The starting design is a 125-residue nanobody that lays its long CDR3 loop against the strands of bacterial large ribosomal subunit protein bL21. Every structure and outcome here is computed rather than measured, reflecting a model's assessment of the interface.

Target sequence: MYAIIEESGGQRIVEQGEDILVDLLEQGQAQKGAKLTFDKVLVVGETGGSAKIGAPYVGGASVTAEVVEPVVMGDKVFIHKFRSKKGYNRKTGHRQRFTHVKITGIHG

Starting nanobody: EVQLVESGGGLVQPGGSLRLSCAASGFTFSLAALSWVRQAPGKGLEWVATIIILLNLITYVDSVKGRFTISRDNAKKSLYLQMNSLRAEDTAVYYCARVNWRIRPDGYDGIIEHRGQGTLVTVSS

This is the structural model for those sequences.
Amino acid sequence: MYAIIEESGGQRIVEQGEDILVDLLEQGQAQKGAKLTFDKVLVVGETGGSAKIGAPYVGGASVTAEVVEPVVMGDKVFIHKFRSKKGYNRKTGHRQRFTHVKITGIHG
Amino acid sequence: EVQLVESGGGLVQPGGSLRLSCAASGFTFSLAALSWVRQAPGKGLEWVATIIILLNLITYVDSVKGRFTISRDNAKKSLYLQMNSLRAEDTAVYYCARVNWRIRPDGYDGIIEHRGQGTLVTVSS
């Protein structure tokens, strides 16, 4: 089971049991084991099966997660910019702080 | 345990071609976003190409467009980069990476969640 969620100003695919990095929660002060809920769910689907598609959100759907590590270092890369003249100053990646969370459930 | 193992790097002359491979395991391949990123000596990571497999969406950095082709084989859980018309500036360690990508109003970005140890490509006379 997977979902496409809107999170941190963007859209991403998540799978139950997946470890993901999100933008730093509570300025790095979130606690291990803290629970999160993502309620802006665009799609809920099954791998190789059917999908429920929202307009824009799937009503009553949610994705739950739990903080594994409040602060980790990760590499962020800029994959594509829509305006090329700004992009030449931002082609290299950088290390950034993130919160490590685990997807505990996909509901909907 | 996510594993990404790159291969196919080597020494090639300018104008030459090389095909990189990446064997993937430990995650649902069909739901992944996978990228090639590279790091030239003394430089930071540079994004090269991405495939978002579920959406069949492929993007390239402008400097490789028309020369490089990203592809995959879902049955073999393998990612490929065909590199043609190689130039000295393509010299780098190439990494296969699983990325958590985001579509944003001004473009796409991605967080590298896992990467392999890399394969060295040297373009030199």

Numbering runs sequentially along each chain, not by an antibody scheme. In CDR3, Y108, G110 and I112 form backbone hydrogen bonds with target I79, V77 and D75, much like an added strand. Nanobody L31 and L54 cover a patch around target Y2, while framework residues L45 and W47 also reach the target.

## Round 1: I52V and I111V

What happens when two isoleucines each lose a carbon? Nanobody I52 only grazes target I13, while I111 rests on target L21 and F98.

The pair is predicted to strengthen binding greatly and becomes the parent, the design that further mutations build on. V52 remains peripheral, while V111 keeps both contacts and adds target G74 and K76. A shorter side chain may let the loop sit closer, though neither mutation is tested alone.

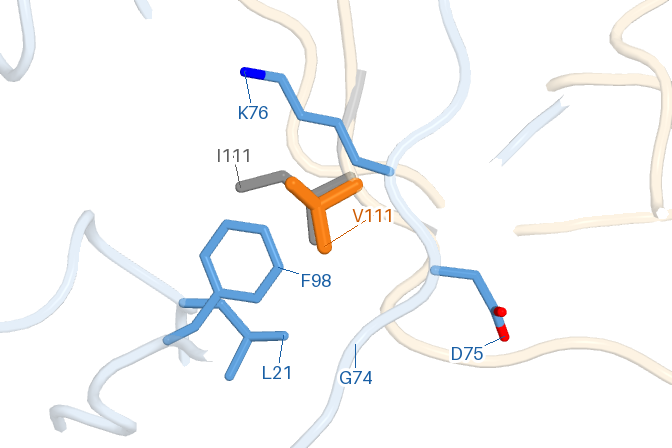
I111V near target L21, G74, K76 and F98, with the old side chain gray, the new one orange and the target's residues blue. Each close-up shows one of several predicted models, with close polar atoms joined by dashes; the text counts only contacts that most of the models share.

## Round 2: N100Y

How does a ring fare in place of N100, which touches target I20 and hydrogen-bonds to the backbone of L21?

It underperforms in silico, so the parent stays. Y100 hydrogen-bonds to target E7 and leans on R12, and nanobody R104 gains a salt bridge to target D23. These gains apparently do not repay the loss of asparagine's contacts.

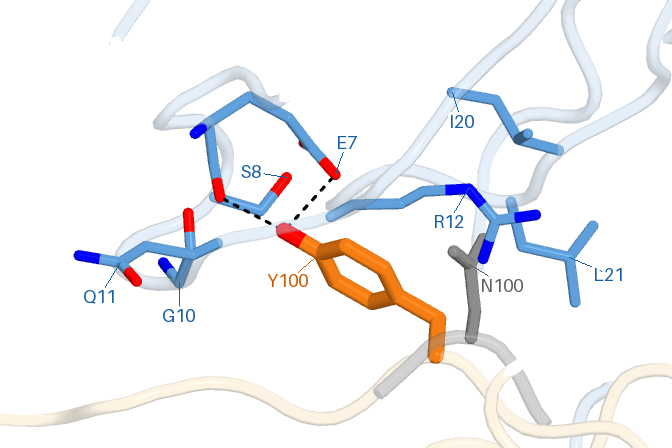
N100Y among target E7, R12, I20 and L21.

## Round 3: W101F and R104K

What do two conservative swaps do? Nanobody W101 now lies against target I79, and R104 hydrogen-bonds to the backbone of target S8.

The calculation favors them, and both carry forward. F101 stays on I79, joined by nanobody T50, while K104 forms a salt bridge with target D23. Either the packing or the charge pairing could be responsible.

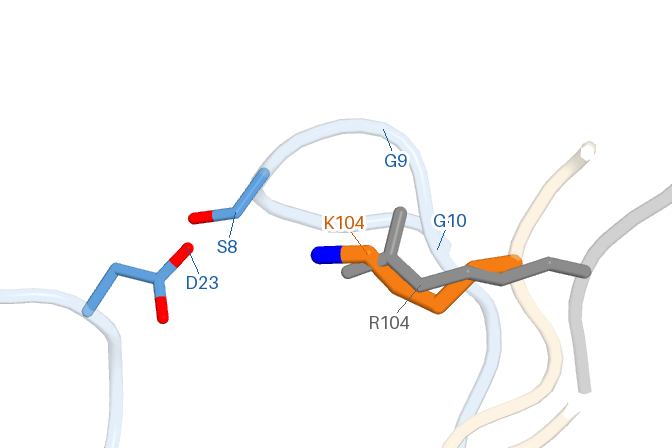
R104K beside target S8, G9, G10 and D23.

## Round 4: G110W

What if G110, which pairs with target V77 through its backbone, gains a large side chain?

The mutation is computed to be unfavorable and is dropped. W110 keeps the backbone bond and covers target V77 and I79, but nanobody T50 and F101 lose I79. The indole probably displaces useful packing.

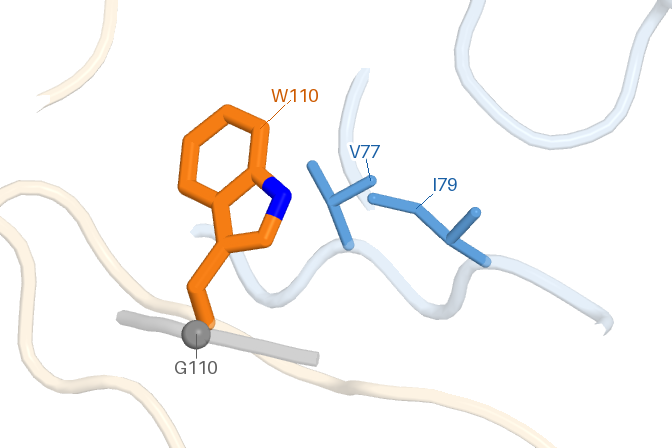
G110W next to target V77 and I79.

## Round 5: L31Q and I103W

How do added polarity in CDR1 and added bulk in CDR3 combine? L31 sits against target Y2 and E15, and I103 shares a backbone hydrogen bond with target Q11.

By the model, this variant is far less likely to bind. Q31 keeps Y2 and hydrogen-bonds to target T47 but leaves E15, while W103 keeps its bond and presses on Q11. Nanobody W47, T50 and F101 all lose target I79, suggesting a wider shift that either mutation could cause.

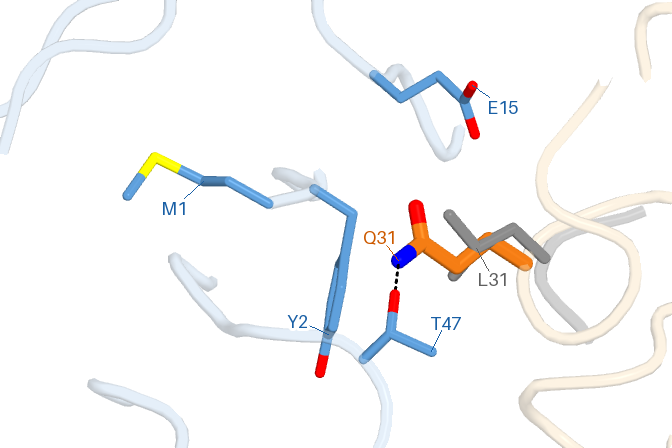
L31Q with target M1, Y2, E15 and T47.

## Round 6: R98K

Does it matter whether arginine or lysine supplies position 98's salt bridge to target E18?

Predicted binding is essentially unchanged, and the parent keeps R98. Lysine preserves the bridge, though nanobody N100 loses a hydrogen bond to target R12. Either positive group seems adequate.

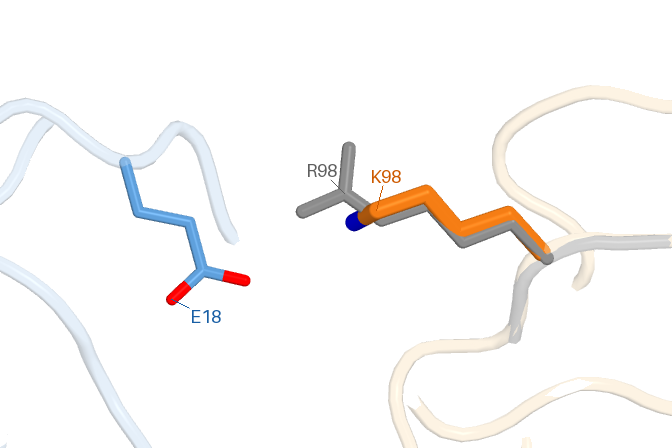
R98K facing target E18.

## Round 7: L54D and G107N

What follows from two polar replacements? L54 lies on target Y2 and I13, while G107 merely brushes target H80, K81 and F82.

The pair is predicted to weaken binding sharply. D54 has little contact left with Y2 and I13, and N107 only skims target F78 and H80. A carboxylate plausibly suits that hydrophobic patch poorly, but losing glycine's flexibility may also cost something.

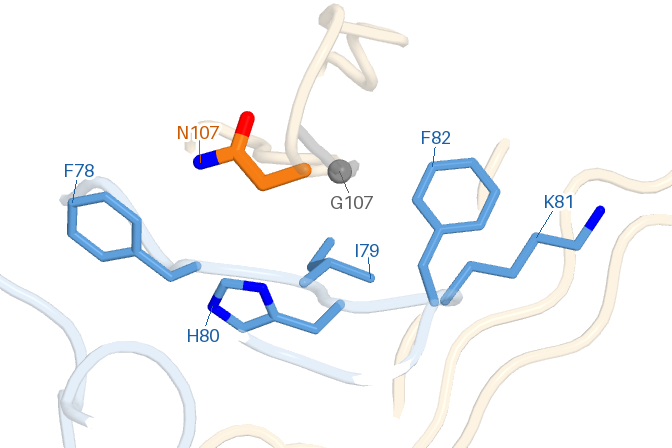
G107N along target residues F78 to F82.

## Round 8: K104D

What does reversing a charge do at K104, the salt-bridge partner of target D23?

The calculation disfavors it, and lysine stays. D104 loses the bridge and hardly reaches target G9, G10 and F82. A negative group is probably a poor neighbor for D23.

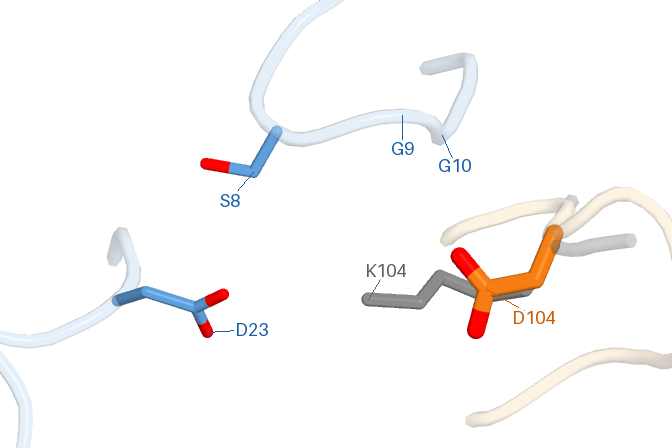
K104D near target S8, G9, G10 and D23.

## Round 9: Y108L and V111N

How does the strand-like stretch respond to new side chains? Y108 contacts target I79, H80 and F82, and V111 contacts target L21, G74 and F98.

This variant underperforms the parent in silico. L108 keeps its backbone bonds but loses F82, while N111 loses G74. Placing an amide against hydrophobic L21 and F98 may be costly, although the two effects are not separated.

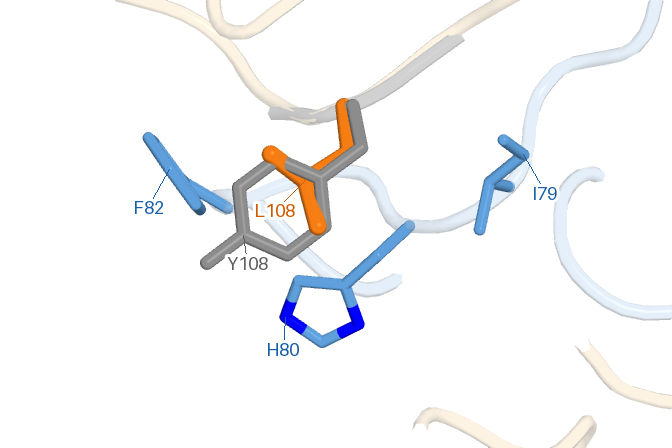
Y108L against target I79, H80 and F82.

## Round 10: L31F and I103L

What if positions 31 and 103 change but stay hydrophobic? In the parent, L31 touches target Y2 and E15, and I103 pairs with the backbone of target Q11.

The result is computed to be strongly unfavorable. F31 keeps both contacts and adds target T47, and L103 keeps its bond. Nanobody L45 loses a backbone bond to target G93, but the local contacts do not explain so large a drop.

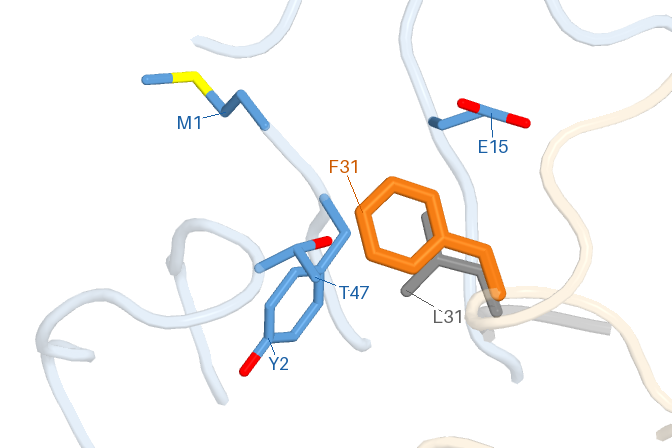
L31F beside target M1, Y2, E15 and T47.

## Round 11: I103E and Y108M

How do glutamate and methionine compare with I103, bonded to the target Q11 backbone, and Y108, resting on target I79, H80 and F82?

The model rates this variant much less likely to bind. The backbone bonds survive, but M108 packs only against H80, and nanobody V111 loses target G74. Thinner packing or the new charge could contribute.

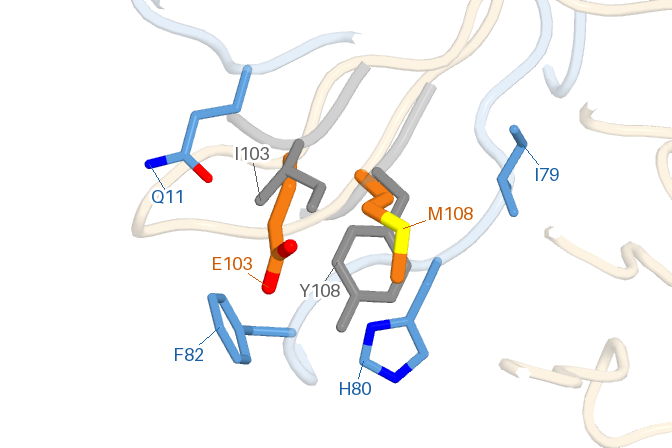
Y108M and I103E with target Q11, I79, H80 and F82.

## Round 12: T50Y and G107Y

What happens when two small residues become tyrosines? T50 touches target I79, and G107 lies at the fringe of target H80, K81 and F82.

The calculation heavily disfavors the pair. Y50 stays on I79 and Y107 reaches target F78, but nanobody F101 loses I79. Crowding is one possible cause, and strain from replacing glycine is another.

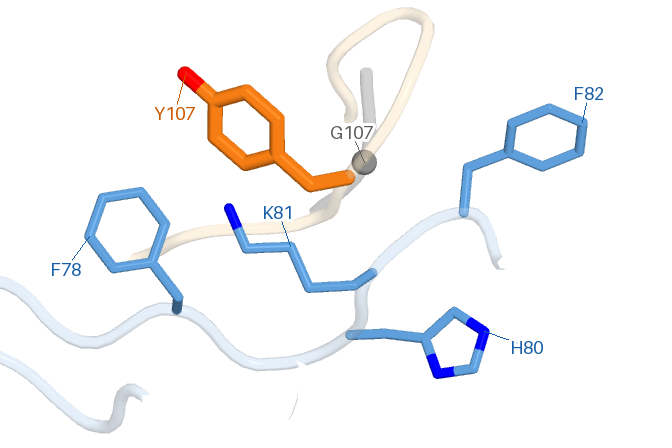
G107Y near target F78, H80, K81 and F82.

## Round 13: R102D and I103E

How do two acids fare amid mixed charges? R102 forms a salt bridge with target D23, yet lies against positive R12 and near K76. I103 pairs with the backbone of target Q11.

Binding is predicted to be far weaker. The model cannot place this variant reliably, so its contacts are unknown. Losing the bridge and putting negative charge near D23 is a plausible explanation.

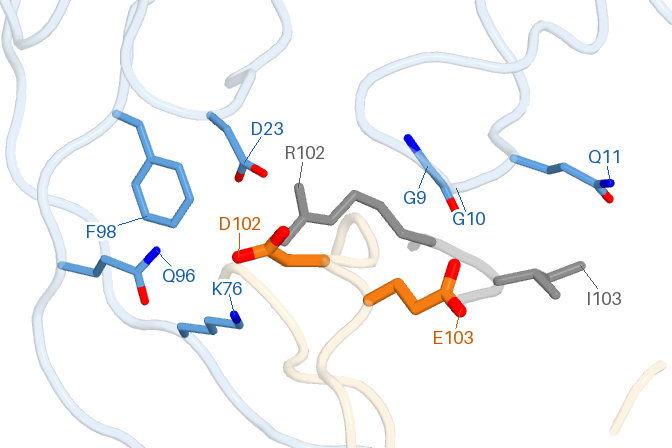
R102D and I103E laid onto the parent's pose, near target Q11, D23 and K76.

## Round 14: N100D

What does a charge do at N100, which hydrogen-bonds to target R12 and the L21 backbone?

The variant comes out level with the parent in silico, and N100 stays. D100 keeps the L21 bond and forms a salt bridge with R12. The cost of stripping water from a charge may offset that attraction.

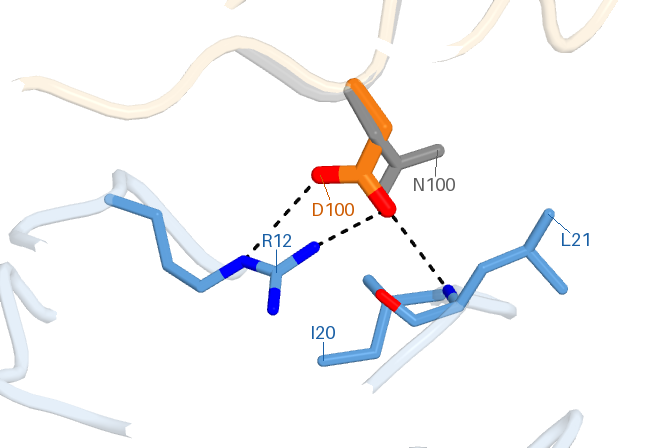
N100D with target R12, I20 and L21.

## Round 15: E113I

What happens when E113, close to the similarly charged target E18, becomes hydrophobic?

The mutation is predicted to strengthen binding and joins the parent. I113 settles against target L21, probably exchanging charge repulsion for useful packing.

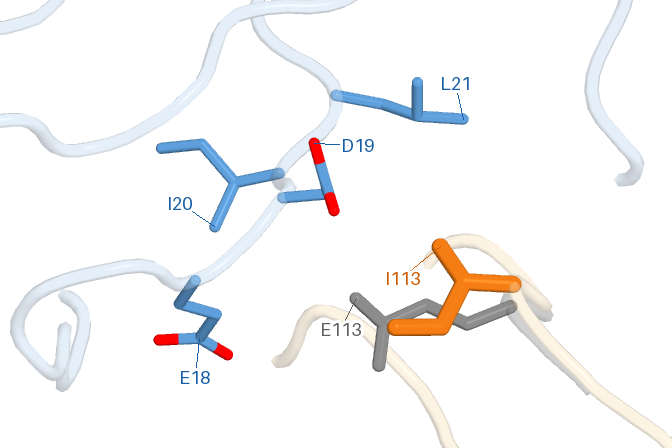
E113I beside target E18, D19, I20 and L21.

## Round 16: Y108N

How does a small amide compare with Y108, which spans target I79, H80 and F82?

The calculation finds little difference, and tyrosine stays. N108 keeps the backbone bonds to I79 and H80 but packs only against H80, and nanobody D106 loses its backbone bond to target F82. The ring appears dispensable, which casts suspicion on the partner mutations in rounds 9 and 11 without proving them responsible.

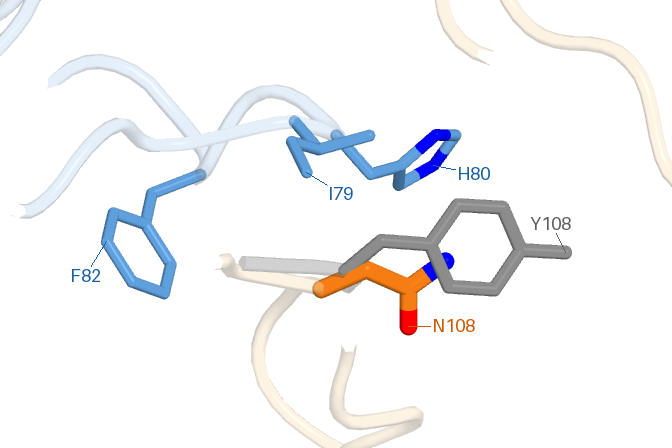
Y108N against target I79, H80 and F82.

## The best design

The round 15 variant ranks highest, carrying I52V, W101F, R104K, I111V and E113I. It far outperforms the start in silico, with a confidently predicted interface.

Final nanobody: EVQLVESGGGLVQPGGSLRLSCAASGFTFSLAALSWVRQAPGKGLEWVATIVILLNLITYVDSVKGRFTISRDNAKKSLYLQMNSLRAEDTAVYYCARVNFRIKPDGYDGVIIHRGQGTLVTVSS

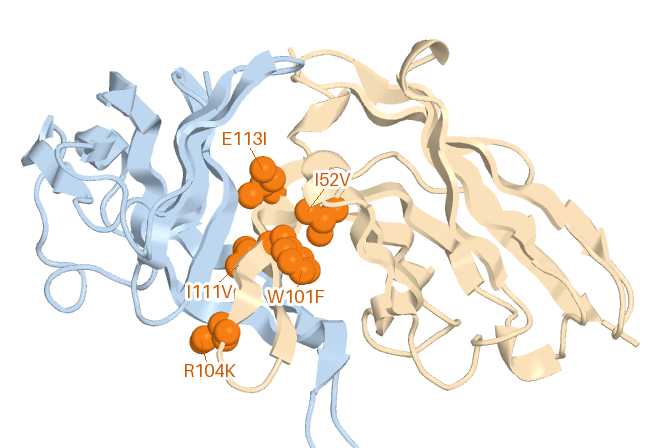
The final complex, with the target pale blue, the nanobody pale orange and side chains that differ from the start as orange spheres.

## What bL21 wants from a binder

The predictions favor a CDR3 whose backbone pairs with target D75, V77, I79 and H80 through positions 108, 110 and 112. Glycine is preferred to tryptophan at 110, while 108 accepts tyrosine or asparagine. The best design surrounds this pairing with modestly sized packing residues: V111 and I113 on target L21, T50 and F101 on target I79, and L31 and L54 around target Y2.

Among polar positions, the calculations accept either arginine or lysine at 98 opposite target E18, and favor a short hydrogen-bonding side chain at 100. They also prefer lysine to aspartate at 104, although in the final model K104 sits near target K76 and R102 holds the bridge to D23.

The predictions argue against acids at 104 and 113, and against bulky rings at 100 and 110. Changes to L31, T50, L54, R102, I103 and G107 also call for caution, though each is disfavored only as part of a pair.